Designing a Minibinder Against Molybdopterin Synthase Subunit MoaD

A binder at this site on MoaD, a protein from Actinomycetes, had to cover a hydrophobic patch of strands and loops while accommodating the acidic and basic side chains around it. Burying the patch without crowding it, or stranding a charge, was the chemical problem. All structures and binding effects described here were inferred by computation, not observed in experiments.

Target sequence: MPKIFVPTIMRKHTANQSAVEVAGSTVSEAIDNLLVSYPTVGELLRGSDGRLRAYLNVFVNGDDIRGLDGEQTGLTEKDEVLVLPAMAGG

Starting binder, 87 residues: PRTVTVILTFPEDIVEPDPLTVLAKYVLKSLREGKLTKARLMRIGEAMLGYANIEYGLGYKNPRVLDVKARVENGKLIIEFTVRVEN

In silico complex, binder last:
């Protein structure tokens, strides 16, 4: 299963785990499945429009998904997804 | 505005699972495979610096990464940032 790594401020919402294994063949699907297991992290990840919040950076195996297919970027069971806040806030 | 140098150092056996160490692991892997491009290093470095600024409370105003260099020296991954900051 892909792993989703979260920043320290989100860890309290994932049972003190820095990485959570989730099913999903895309970033979008993996995040949705993360939210099934840990609903309170969803408010940090998705805006009211259902999209990833614009201030987040998401990497798949070290590659920014903005240079790939965004939320539709494909995942394999060995892939690592990293979610962290962007520099744009300071 | 001023320019500052930030240096982050990681052991080659990176095992702590936080955002900095995850990104450092991919920098190290790319270096070892000969696949680390400047563009990729800049993207990763921008995320690393931004996270460190917030998480470690570095206090930089509107930091902009101008350059990132990465090397392995004496069993350590060293990432050096040149950063423009506002005061």
């Amino acid at each position: 299963m892909p792993k989703i790594f979260v920043p320290t401020i989100m860890r309290k919402h994932t049972a003190n785990q820095s990485a959570v294994e989730v099913a999903g063949s895309t970033v979008s699907e993996a995040i949705d499945n993360l939210l099934v297991s840990y609903p309170t992290v969803g408010e940090l990840l998705r805006g009211s429009d259902g999209r990833l919040r614009a201030y987040l950076n998401v990497f798949v195996n070290g590659d920014d998904i903005r240079g790939l297919d965004g939320e539709q970027t494909g995942l394999t069971e060995k892939d690592e997804v990293l979610v962290l806040p962007a520099m744009a806030g300071g | 505005p001023r320019t500052v140098t930030v240096i982050l150092t990681f052991p080659e056996d990176i095992v702590e699972p936080d955002p900095l160490t995850v990104l450092a692991k991919y920098v190290l892997k790319s270096l070892r495979e000969g696949k680390l491009t400047k563009a990729r290093l800049m993207r990763i470095g921008e995320a690393m610096l931004g996270y460190a600024n917030i998480e470690y409370g570095l206090g930089y105003k509107n930091p902009r990464v101008l350059d990132v260099k990465a090397r392995v020296e004496n069993g350590k991954l060293i990432i050096e940032f040149t950063v423009r900051v506002e005061n």

At the start, the binder's first helix lay against target Phe5, Pro7, Phe59 and Leu82, and its second reached target Phe59, Leu84 and Asp63. Each round mutated the best design so far.

Round 1. The E16A change was predicted to be neutral for binding. Neither glutamate nor alanine at this binder loop position held a steady contact with the target, so there was apparently little to lose. The mutation was not kept.

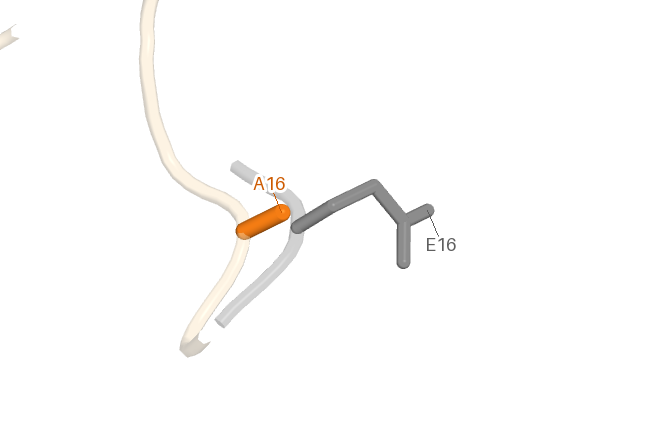
E16A, with no target residue near enough to draw; close-ups show old side chains in gray, new ones in orange and target residues in blue. Here and below, any dashes link polar atoms that lie close in one sampled model; the description keeps to bonds found in a majority of the models.

Round 2. Introducing A47G raised predicted binding. Ala47, in the second helix, had packed against target Phe59, whereas glycine only grazed Asn57, Phe59, Leu84 and Ala86. Binder Arg43 and Ile44 gained packing with target Asp64 and Gly62, respectively, and binder Glu46 formed a salt bridge with target Arg66. Removing the methyl group may have let the helix settle closer. A47G was carried forward.

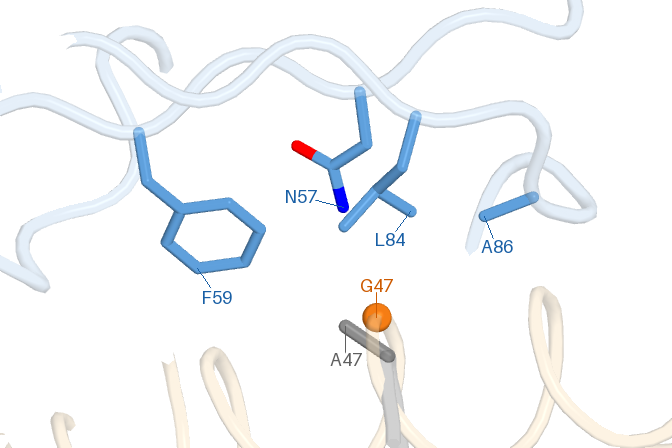
A47G beside target Asn57, Phe59, Leu84 and Ala86.

Round 3. The variant with P17W, P19F and Y51L was computed to be strongly destabilizing for binding, and no reliable pose emerged. Binder Pro17 had contacted target Arg11 and Ser18, while Pro19 and Tyr51 had both packed against target Pro7 and Leu84. Replacing both prolines with aromatics while shortening residue 51 probably spoiled this fit, although no one mutation could be blamed. All were discarded.

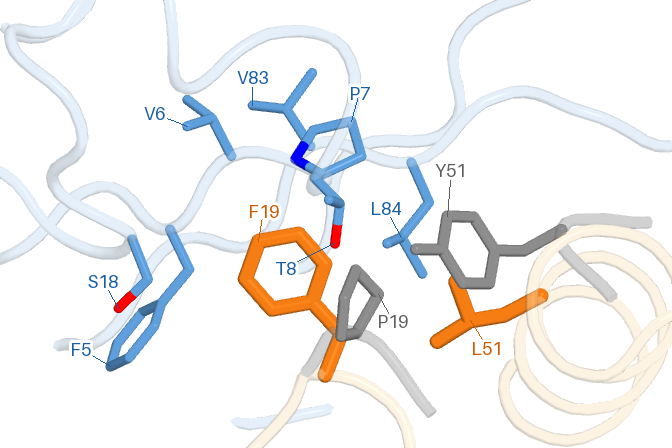
P19F and Y51L near target Phe5, Val6, Pro7, Thr8, Ser18, Val83 and Leu84.

Round 4. With I54V, the binder was expected to bind more weakly than the best design so far. Valine still packed against target Pro85 from the second helix, but contacts shifted elsewhere. Binder Pro17, Pro19 and Tyr51 lost target Ser18, Pro7 and Pro85, respectively, while new contacts formed with target Met87 and Thr8. The exchange seemed unfavorable, and Ile54 stayed.

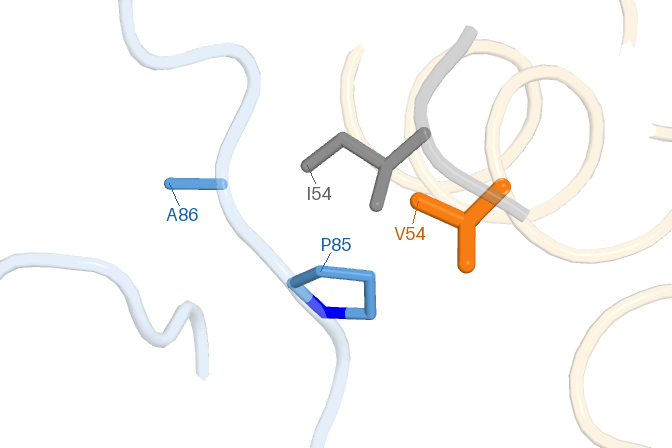
I54V beside target Pro85 and Ala86.

Round 5. P17V, L20Y and G50A together sent predicted binding up. Ala50, in the second helix, packed against target Met87, which glycine had barely reached. Val17 made a backbone hydrogen bond to target Ser18 in place of proline's to Arg11, and residue 20 still had no steady contact. Binder Pro19 traded target Pro7 and Leu82 for Phe5 and Val6, Leu23 gained target Leu84, and Lys25 lost its salt bridge to target Glu80. Better nonpolar packing was a plausible cause, but credit could not be divided. All three were kept.

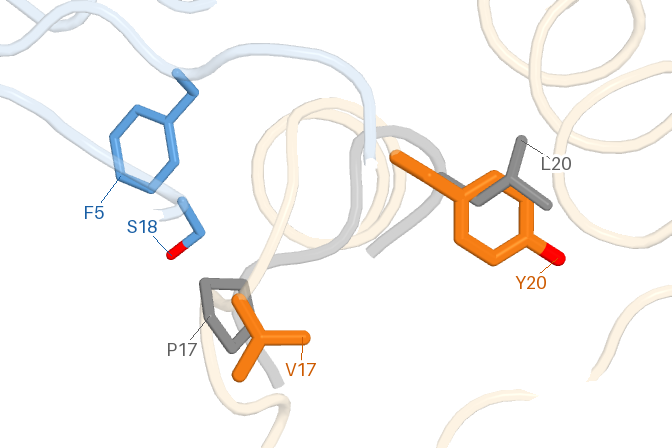
P17V and L20Y with target Phe5 and Ser18.

Round 6. Carrying R43N, A50Q and N62D, the binder was modelled to attach much less firmly. Arg43, though close to the like-charged target Arg66, had formed a salt bridge with target Asp64 that the short, neutral asparagine could not replace. Gln50 still packed against target Met87, and Asp62 lost a faint contact with target Ala88. Binder Leu23 and Leu49 also lost packing, so the damage may have extended beyond the salt bridge. The set was dropped.

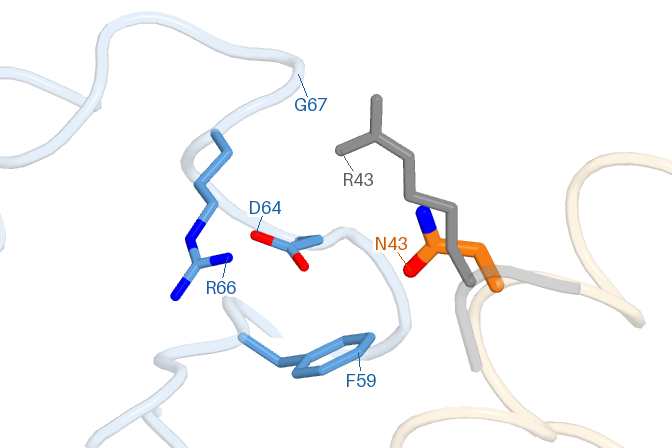
R43N near target Phe59, Asp64, Arg66 and Gly67.

Round 7. The combined A50V, I54S and N62L changes severely hurt predicted binding, leaving no dependable pose. Binder Ala50 and Ile54 had packed against target Met87 and Pro85, while loop residue Asn62 had hardly touched the target. Branched valine might have crowded the first contact, and polar serine might have weakened the second. None was retained.

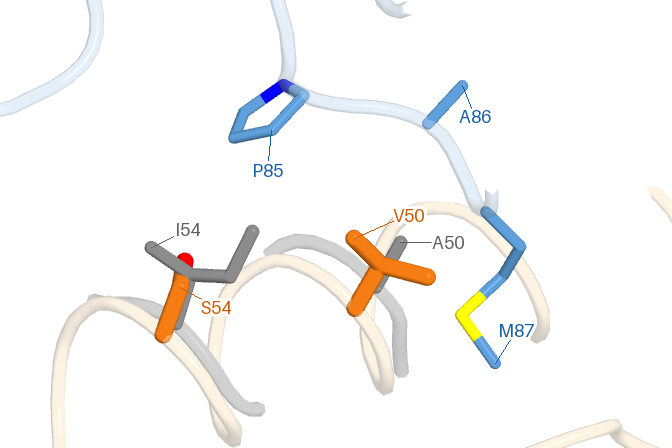
A50V and I54S beside target Pro85, Ala86 and Met87.

Round 8. Introducing E16R, L23W and R40F sharply lowered predicted binding, and the binder could not be placed with confidence. Leu23, in the first helix, had nestled against target Phe59, Leu82 and Leu84, where tryptophan was perhaps too bulky. Phenylalanine could not reproduce the salt bridge from Arg40 to target Asp63. Any benefit from removing Glu16's repulsion with target Glu80 went unseen, and the variant was set aside.

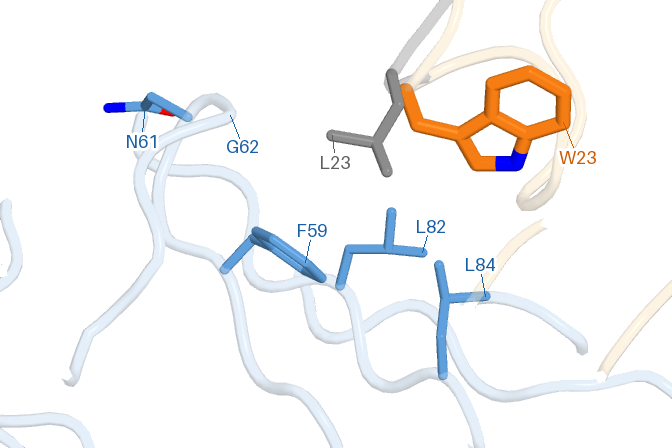
L23W among target Phe59, Asn61, Gly62, Leu82 and Leu84.

Round 9. The computed verdict on I54V, Y56F and F81L was stabilizing for binding. Val54 packed against target Pro85 as isoleucine had, and neither helical residue 56 nor strand residue 81 steadily touched the target before or after. The contacts did not explain the gain. Because I54V alone had fared worse in round 4, the accompanying mutations or the changed background probably mattered. All three were carried forward.

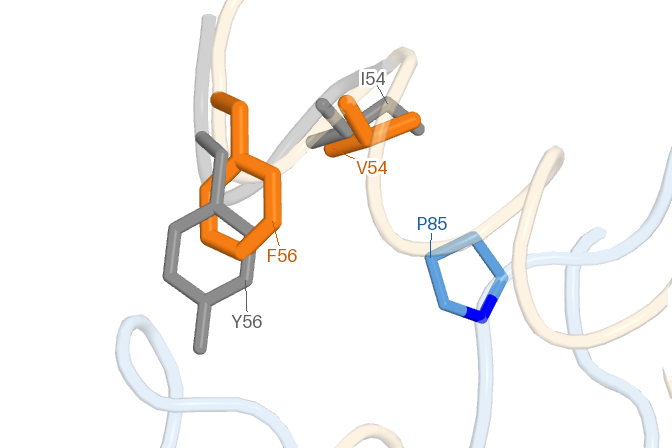
I54V and Y56F with target Pro85.

Round 10. With K38E, the binder was predicted to bind about as strongly as the best design so far. This position in the second helix made no steady target contact with either charge, consistent with the lack of effect. Lys38 was retained.

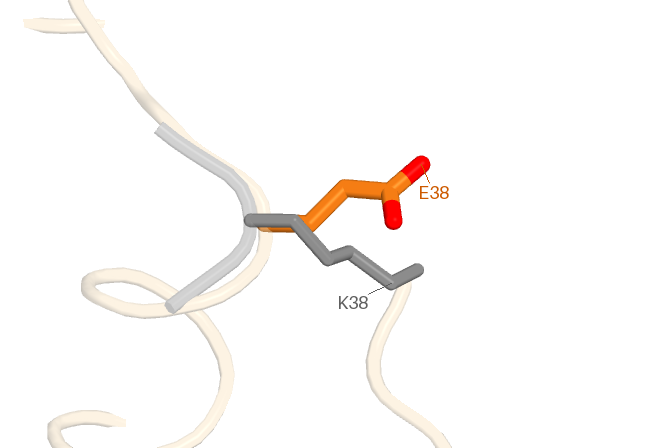
K38E, with no target residue close enough to draw.

Round 11. P19R, R40K and E46K brought predicted binding far down, with no trustworthy pose. Binder Pro19 had rested on target Phe5, Val6 and Leu84, a nonpolar surface poorly suited to arginine's charge. Lysine preserved the charge at position 40 but might not have reached target Asp63, and Glu46 had only brushed target Met87. The mutations were not adopted.

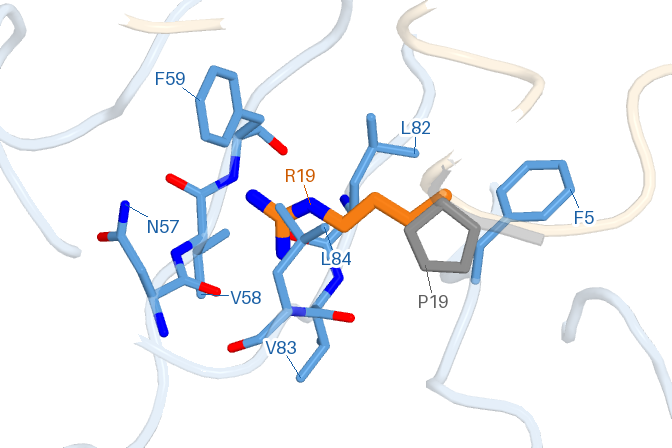
P19R, laid onto the earlier design's pose, near target Phe5, Asn57, Val58, Phe59, Leu82, Val83 and Leu84.

Round 12. Carrying E46F, E55Y and V65Y, the binder was expected to attach far less firmly, and its position was uncertain. Glu55, in the second helix, had packed against target Pro7 and Thr8, while binder Glu46 and Val65 had lightly touched target Met87. Three new aromatic rings may have been more than these margins could accommodate. None was kept.

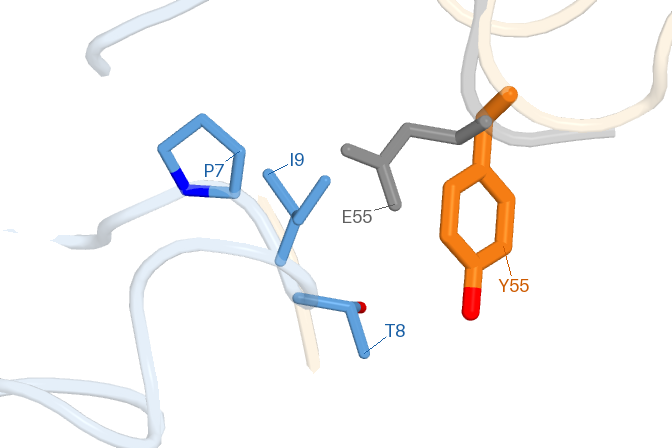
E55Y beside target Pro7, Thr8 and Ile9.

Round 13. The V22T, G47A and V54E changes greatly hurt predicted binding and yielded no credible pose. Binder Val22 had packed against target Phe5, Glu80 and Leu82, and Val54 against target Pro85, so both replacements put polar groups into largely nonpolar contacts. G47A also restored the methyl group whose removal had helped in round 2. Any of these could have contributed, and all were discarded.

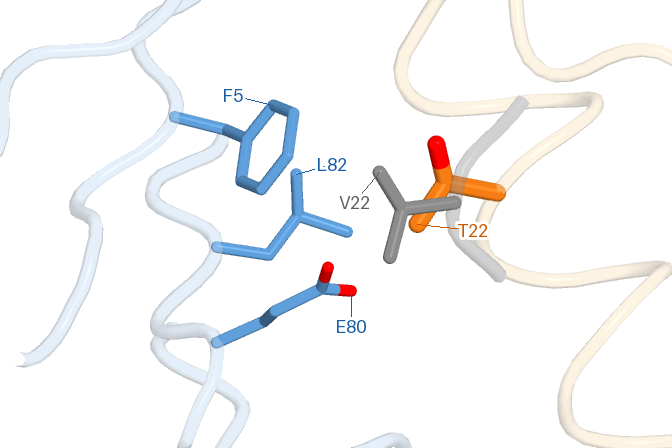
V22T against target Phe5, Glu80 and Leu82.

Round 14. Introducing P19M alone steeply lowered predicted binding, and no reliable pose remained. Methionine is hydrophobic, yet it could not stand in for proline against target Phe5, Val6 and Leu84. This suggested that the compact ring, or its restraint on the backbone in the first helix, was important. Pro19 stayed.

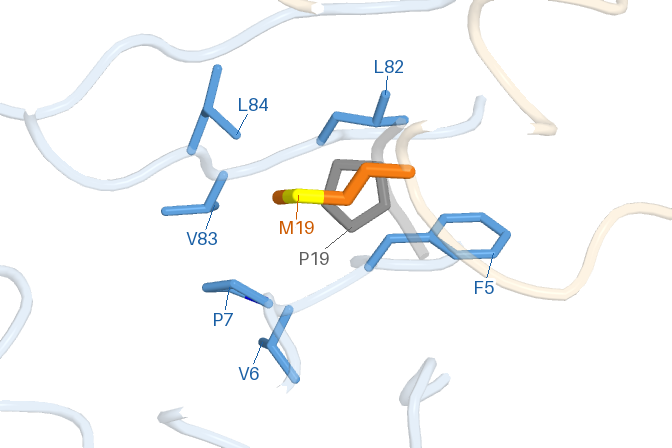
P19M near target Phe5, Val6, Pro7, Leu82, Val83 and Leu84.

Round 15. The variant with E16K, R43H and L49F was computed to be strongly destabilizing for binding. Lys16 removed a repulsion with target Glu80 but lost glutamate's packing against target Phe5. His43 packed against target Asp64, replacing an arginine near target Arg66, while Phe49 only skimmed target Met87, which leucine had packed against. Binder Val22, Ile44 and Tyr51 each lost a contact. Lost packing apparently outweighed both the electrostatic relief and a new hydrogen bond from binder Arg40 to the target Asn61 backbone. The set was dropped.

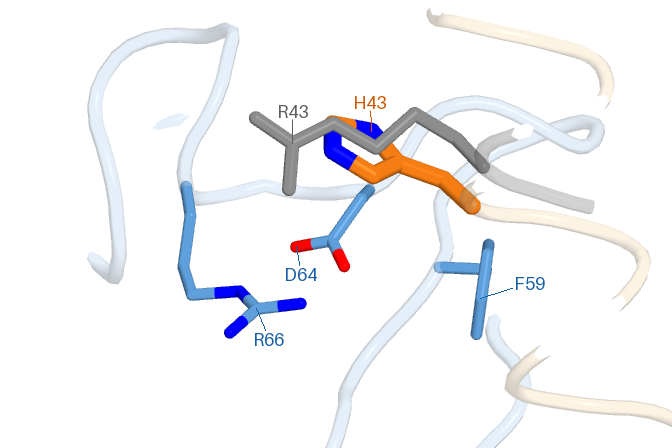
R43H near target Phe59, Asp64 and Arg66.

Round 16. With P19D, Y26F and E46H, the binder was predicted to bind far more weakly, without a dependable pose. Aspartate put a charge at proline's nonpolar contact, and round 14 had already indicated that losing this proline could suffice. The effects of removing the hydroxyl from binder Tyr26, beside target Asn61 and Gly62, and of replacing the peripheral Glu46 remained unresolved. None was kept.

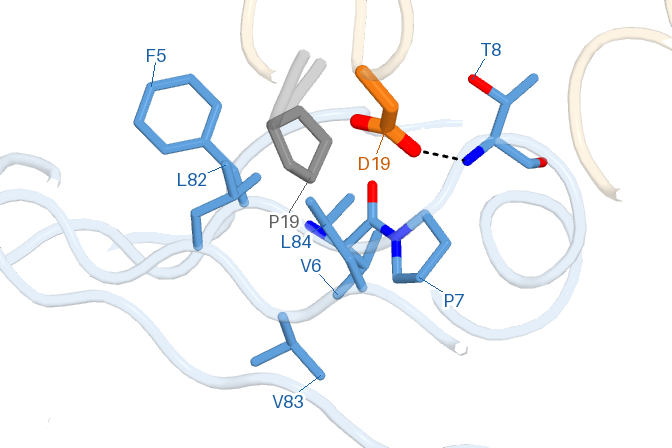
P19D near target Phe5, Val6, Pro7, Thr8, Leu82, Val83 and Leu84.

The best design overall came from round 9 and carried P17V, L20Y, A47G, G50A, I54V, Y56F and F81L. It was predicted to bind far better than the starting binder, with a confidently modelled interface.

Final binder: PRTVTVILTFPEDIVEVDPYTVLAKYVLKSLREGKLTKARLMRIGEGMLAYANVEFGLGYKNPRVLDVKARVENGKLIIELTVRVEN

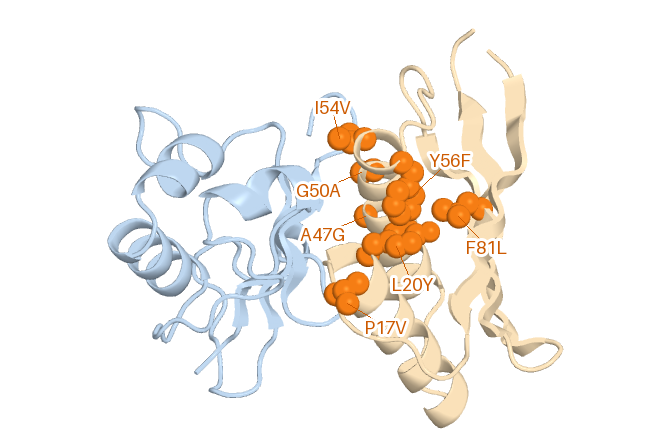
The final complex, with the target in pale blue, the binder in pale orange and side chains that differ from the start as orange spheres.

For this target, the predictions favored compact nonpolar side chains over the hydrophobic patch: binder Pro19, Val22 and Leu23 together covered target Phe5, Val6, Phe59, Leu82 and Leu84. In the second helix, they favored glycine over alanine at position 47, facing target Phe59. The best design also set Leu49, Ala50 and loop residue Pro63 against target Met87, Val54 against Pro85, and Tyr51 against Pro7, Leu84 and Pro85, with a hydrogen bond to Thr8. At the edges, binder Tyr26 covered target Asn61 and Gly62, and Arg40 paired with target Asp63.

The clearest change to avoid was replacing Pro19. With less certainty, since the mutations came in groups, the predictions also disfavored enlarging closely packed side chains, making nonpolar contacts polar, and giving up Arg40 or Arg43.